The problem at this site is how to grip a surface made largely of charged, flexible side chains. The target, a WhiB family redox-sensing transcriptional regulator from Streptosporangium, presents an arginine-rich helix beside loops that mix acidic, basic and aromatic residues. Everything said here about binding comes from computed structures and outcomes, with nothing measured.

Target: MAIAAAIRTWHDDAECRGIDHYVFANDTEPLPDGRPRPPYDDEEAKRYCRRCPVRERCLKDALDRRDFHLTRGGLNSDELRAESRRRVRRAAAAR

Starting 87-residue minibinder: NPPGSPDSPNSIIRANYLRREYKEARKKIIKQIKKDIKKGSTKKVIRDIKQLIIIDELIKLEDYDELNIAIDIFLVDVELDEEEDQQ

Predicted structure:
Amino acid sequence: MAIAAAIRTWHDDAECRGIDHYVFANDTEPLPDGRPRPPYDDEEAKRYCRRCPVRERCLKDALDRRDFHLTRGGLNSDELRAESRRRVRRAAAAR
Amino acid sequence: NPPGSPDSPNSIIRANYLRREYKEARKKIIKQIKKDIKKGSTKKVIRDIKQLIIIDELIKLEDYDELNIAIDIFLVDVELDEEEDQQ
């Protein structure tokens, strides 16, 4: 008998499960017709993150992997990069 | 699948984001090189030229993991230099 279910991870508990990934993408590429894309609005993504039972784990994962292209754990791309710089400064100061 | 899961098909989004970050970082490195030359800070000029060469090579190789790290290191360097200038 084949195993019917994949191994479960903390991602399975995420509030954003089943939501279009584009909601979370900090995409600035022009629209297909060449018009500029509106600035990314992170509000919908952050609403999911605020209700997410694994939000803190998600944030840690994004920072550990340097996955800054998506709104993760309540932080958009700019906010994730800023937090990453702070971690780099701490590591440099601790040498 | 949630964003960031192992099964997430977002590699194109990540590549586009990092190409944008590369372009912005490159502009800042060139500006920093000019600033360091004016100050006569030979060691910082060499550091910044090395960083420019590093990110140009990493984007060509499409080594986005190392590019992401290199950008962070440079942005911290600029941040520390700016703090030094404002003291």

Initially, the binder's N-terminal loop lies near target H11 and H21, helix 1 crosses target F68 and H69, and helix 3 faces target R66, R81, R85 and R89. Each design mutates the parent sequence, meaning the best so far, and is compared with it.

## Design 1: the N-terminal loop

N1L+S5G+S8Q is predicted to be tolerated, and the parent sequence stays. Binder positions 1 and 8 lose hydrogen bonds to target H21, and position 5 leaves target H11, suggesting these loop contacts contribute little.

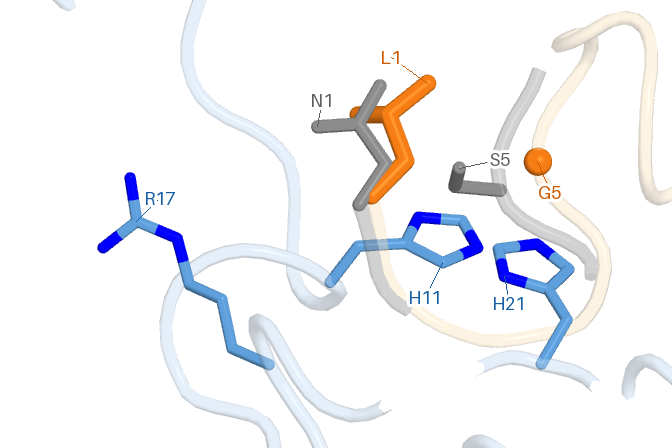
N1L and S5G near target H11, R17 and H21, with old side chains gray, new ones orange and target residues blue. Each close-up shows one of several predicted models, with close polar atoms joined by dashes; the discussion ignores those that don't recur across predictions.

## Design 2: positions 2, 4 and 14

With P2Y+G4Y+R14T, the modelled interaction gets much weaker. Binder P2 originally rests against target H11, A14 and R17, and binder R14 pairs with target D67. The tyrosines may crowd the loop, but the mutant cannot be placed reliably, so the cause is uncertain.

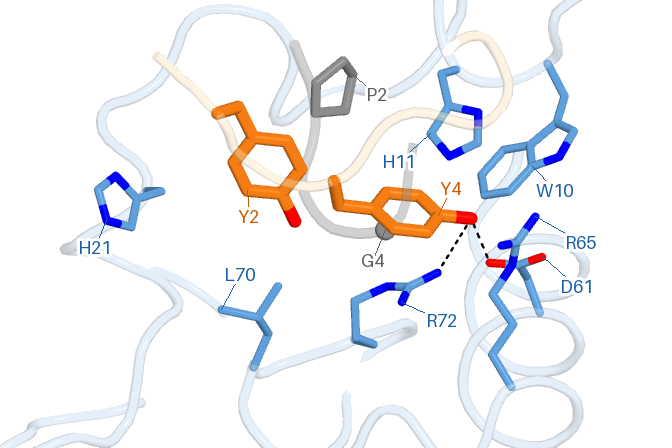
G4Y and P2Y near target H11, H21, D61, L70 and R72.

## Design 3: position 72

D72Y is predicted to be severely damaging. The helix 3 aspartate forms salt bridges with target R66 and R81. Tyrosine lies against target R66 and F68 and still hydrogen-bonds to S84, but a neutral ring apparently cannot replace a carboxylate between two arginines.

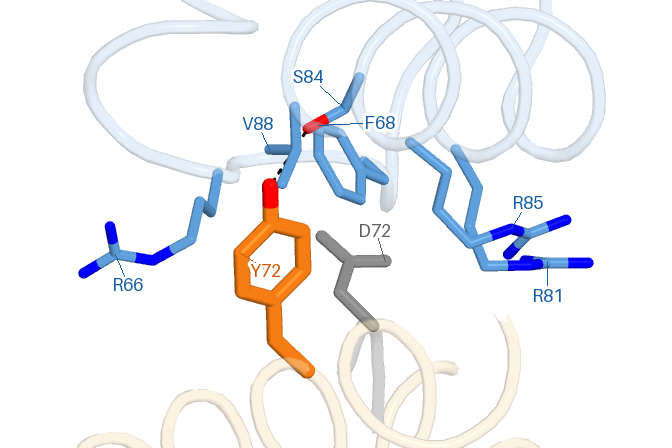
D72Y amid target R66, F68, R81 and S84.

## Design 4: positions 8 and 17

S8Q+Y17S weakens the modelled interaction. Binder Y17 spans target F68, H69 and S77, whereas serine reaches only H69. Q8 trades a hydrogen bond for packing against target H21. Since S8Q was tolerated in design 1, the missing ring is the likelier cause.

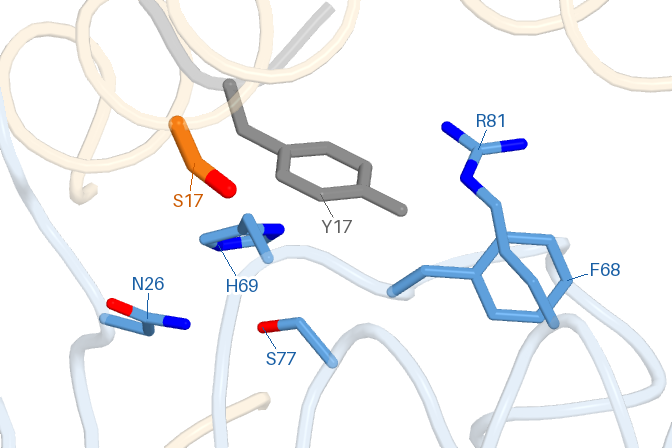
Y17S beside target F68, H69 and S77.

## Design 5: positions 10, 11 and 41

N10D+S11G+S41D leaves the modelled interaction about the same and is not kept. Binder position 10 gives up its hydrogen bond to target H69, merely grazing H69 and L70. Neither of the other positions holds a lasting contact.

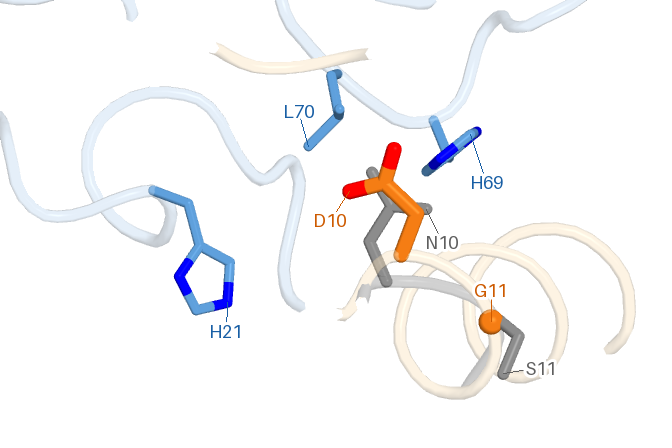
N10D and S11G near target H21, H69 and L70.

## Design 6: positions 75 and 79

L75F+E79P is predicted to be damaging. Binder L75 lies against target R81 and R85, while phenylalanine keeps only R85. Proline removes the salt bridge to target R89 and, lacking a backbone NH, may also distort helix 3.

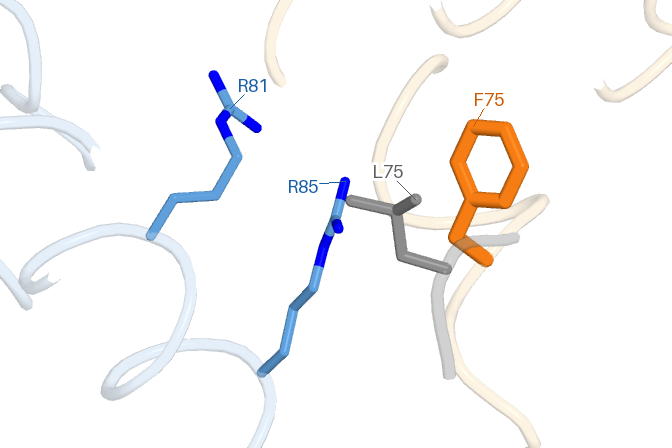
L75F beside target R81 and R85.

## Design 7: positions 5, 17 and 72

The modelled interaction gets far weaker with S5Y+Y17E+D72F. No dependable arrangement emerges, so new contacts cannot be read. Removing both the binder's Y17 ring and its D72 charge plausibly compounds the losses in designs 3 and 4.

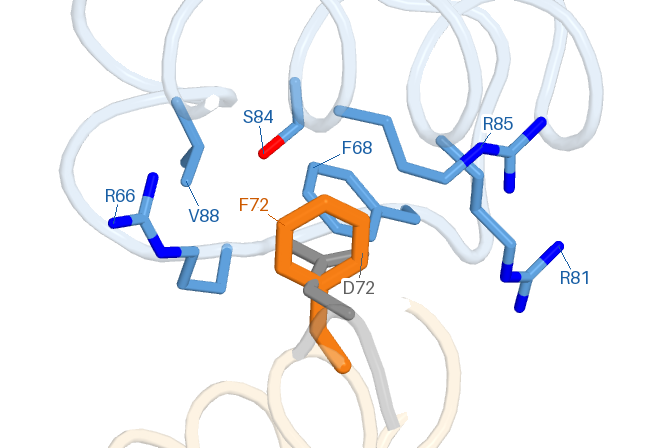
D72F with target R66, F68, R81 and S84.

## Design 8: positions 2 and 14

P2V+R14Q is predicted to be tolerated, leaving the parent sequence in place. Valine preserves proline's contacts with target H11, A14 and R17. Glutamine still touches target H69 but loses the salt bridge to D67, which therefore looks dispensable.

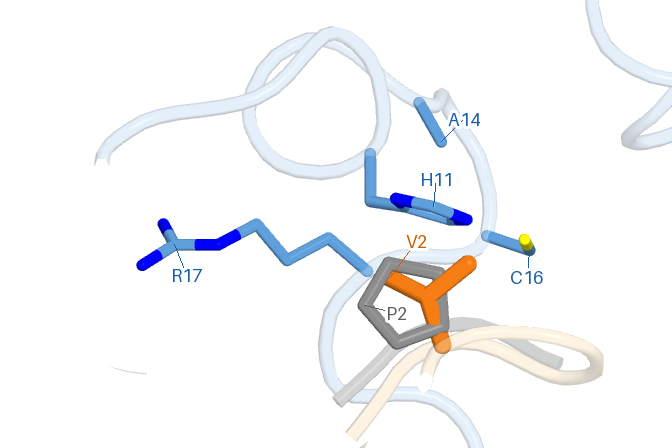
P2V against target H11, A14, C16 and R17.

## Design 9: position 24

With E24K, the modelled interaction gets stronger, and this becomes the parent sequence. The helix 1 glutamate has no persistent partner, and lysine only brushes target D78. Reversing the charge near that acid may help at a distance. Binder Y17 also gains a hydrogen bond to target R81, but that appears in tolerated and damaging designs too.

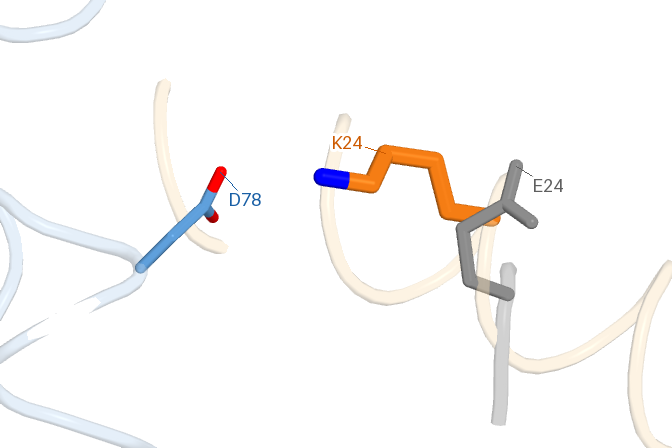
E24K near target D78.

## Design 10: positions 18 and 79

L18D+E79D is predicted to be damaging. Binder E79 now pairs with target R85 and R89, and the shorter aspartate retains only R85. Position 18 loses its faint contact with target R81, and binder N10 leaves target H69. Reach at position 79 may matter, although L18D could also unsettle helix 1.

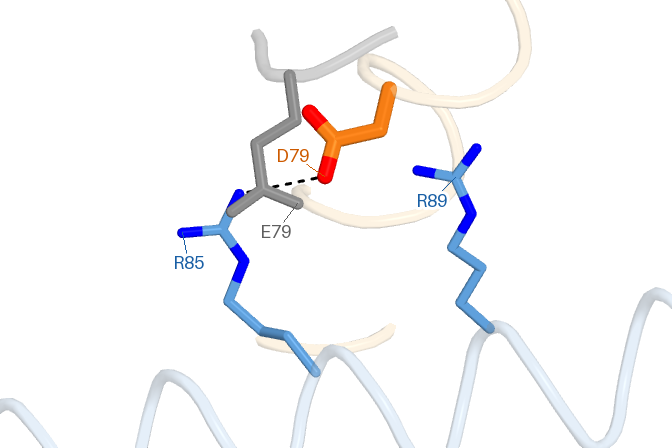
E79D facing target R85 and R89.

## Design 11: positions 10 and 16

N10D+N16R is predicted to be advantageous, and both mutations carry forward. Binder D10 keeps asparagine's hydrogen bond and packing with target H69. R16 still lies against target E29 and adds a salt bridge to D27, while binder R14 gains hydrogen bonds to the target backbone. Arginine suits this acidic loop, though its contribution is not isolated.

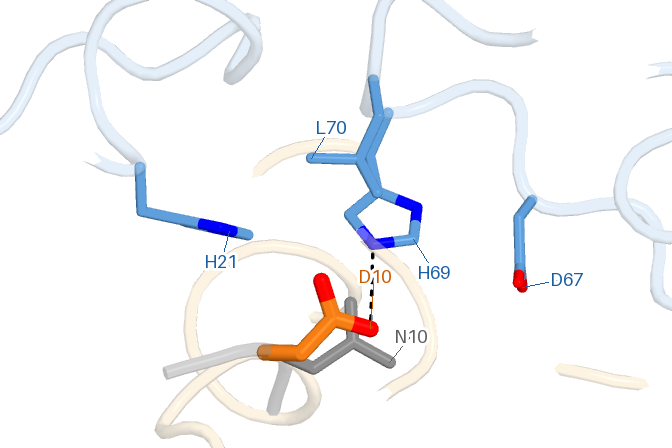
N10D near target H21, D67, H69 and L70.

## Design 12: position 80

L80I makes no appreciable difference to the modelled interaction and is not retained. Leucine rests on target R89 while isoleucine scarcely reaches it, suggesting that close packing is optional at this end of helix 3.

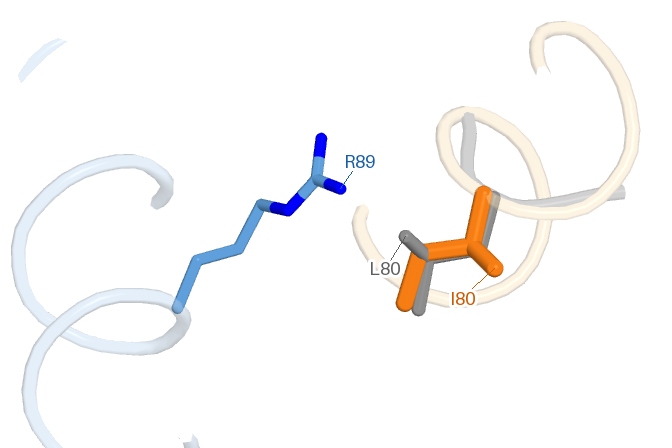
L80I beside target R89.

## Design 13: position 69

The modelled interaction gets weaker with I69E. Both binder side chains lie against target R66, and glutamate forms no salt bridge. The contacts do not explain the loss, but proximity to arginine evidently does not guarantee that an acid helps.

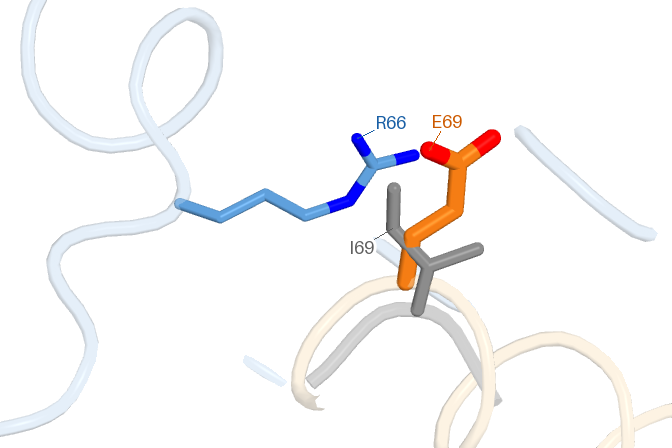
I69E beside target R66.

## Design 14: position 10

D10E is predicted to be damaging. Glutamate keeps the hydrogen bond to target H69 and adds packing on L70, but its extra methylene brings the charge close to target D67. Repulsion is a likely cause, and binder R14 also loses its hydrogen bonds to the backbone of target R65 and R66.

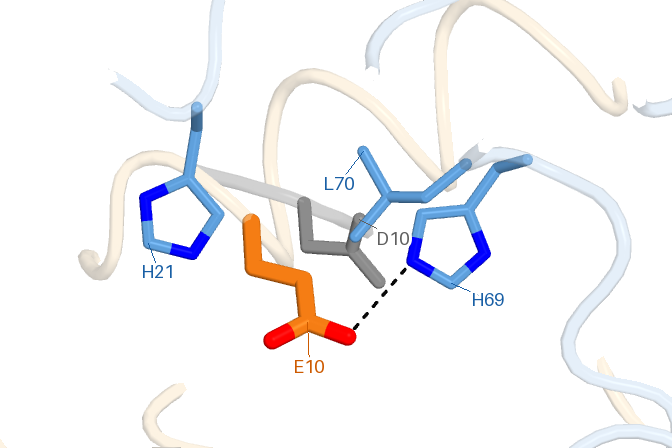
D10E near target H21, H69 and L70.

## Design 15: positions 11, 16 and 78

S11A+R16N+V78L weakens the modelled interaction. Returning binder position 16 to asparagine preserves contact with target E29 but removes the salt bridge to D27. Binder positions 11 and 78 stay clear of the target, so the lost ion pair is the simplest explanation, though not a proven one.

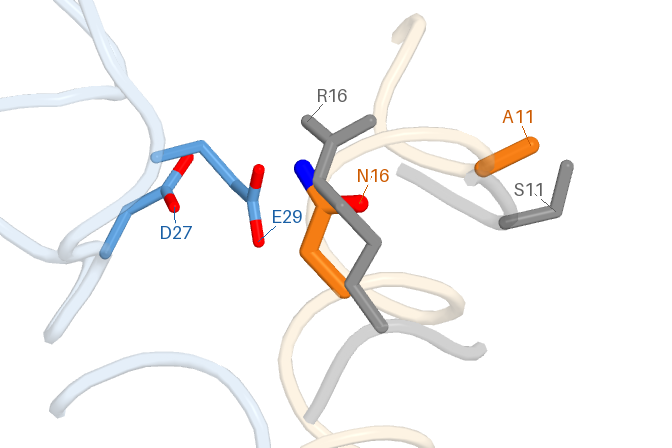
R16N and S11A, with target D27 and E29.

## Design 16: positions 57, 68 and 72

With E57I+N68D+D72E, the modelled interaction gets stronger, giving a new parent sequence. Binder D68 replaces asparagine's hydrogen bonds with salt bridges to target R66 and R81. E72 relinquishes target R81, keeps R66 and S84, and extends to R85. Position 57, in helix 2, has no stable target contact either way. A second carboxylate among the arginines plausibly helps, but the mutations cannot be credited separately.

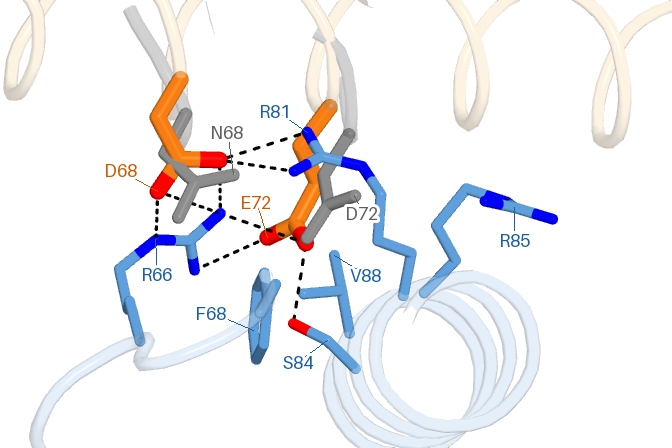
D72E and N68D amid target R66, F68, R81, S84 and R85.

## Design 17: position 68

D68F is predicted to be highly damaging. The binder's new ring contacts target R66, F68 and R81, but both of aspartate's salt bridges vanish, and binder E72 switches from target R66 to R81 and R85. As at position 72, aromatic packing seems a poor substitute for charge.

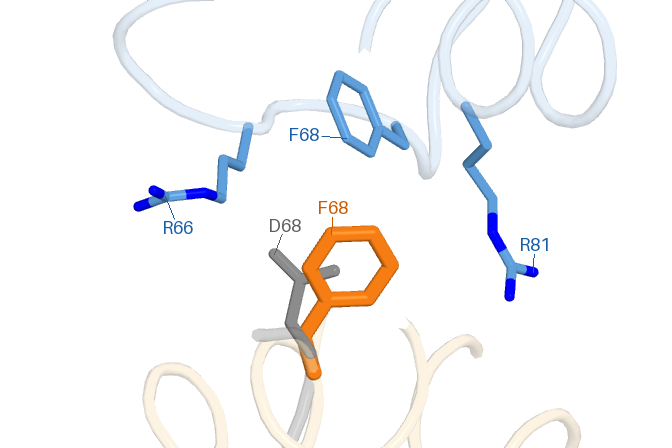
Binder D68F against target R66, F68 and R81.

## Design 18: positions 20, 71 and 75

R20H+I71M+L75V makes the modelled interaction much weaker. Binder R20 hydrogen-bonds to the side chain and backbone of target N26, whereas histidine retains only the packing on T28. M71 loses a marginal contact with target R81, and V75 largely withdraws from target R85. Both helices lose contacts, and either could account for the decline.

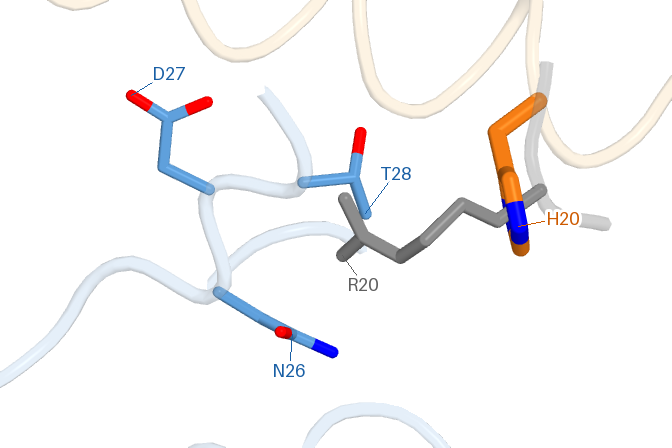
R20H near target N26, D27 and T28.

## What the predictions favor

The best overall is design 16, which carries N10D+N16R+E24K+E57I+N68D+D72E. Its modelled interaction is much stronger than the starting binder's, with a confidently predicted interface.

Final sequence: NPPGSPDSPDSIIRARYLRREYKKARKKIIKQIKKDIKKGSTKKVIRDIKQLIIIDILIKLEDYDELDIAIEIFLVDVELDEEEDQQ

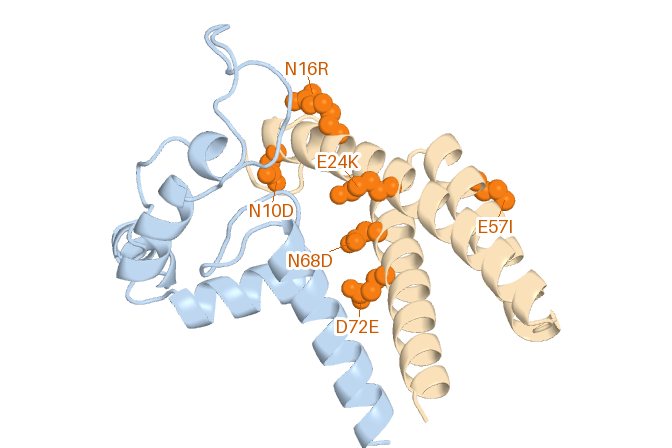
The final complex, with the target pale blue, the binder pale orange and side chains that differ from the start as orange spheres.

On binder helix 3, the predictions favor acids at 68 and 72 to engage target R66 and R81, and glutamate at 79, long enough to span target R85 and R89. Binder L75 and V76 supply aliphatic packing along target R85 and V88.

On helix 1, they favor tyrosine at 17 against target F68, H69 and S77, and a short hydrogen-bonding residue at 10 for target H69. Arginines at 16 and 20 suit target D27 and N26, respectively, though that evidence comes from combined mutations. Lysine is preferred to glutamate at 24, near target D78. The N-terminal loop accepts several substitutions and is absent from the final interface.

The clearest things to avoid are aromatic rings at binder positions 68 and 72, and glutamate at 10 or 69. Designs that shorten 17, 20 or 79, or replace L75, also fare worse in the predictions, though always alongside other changes.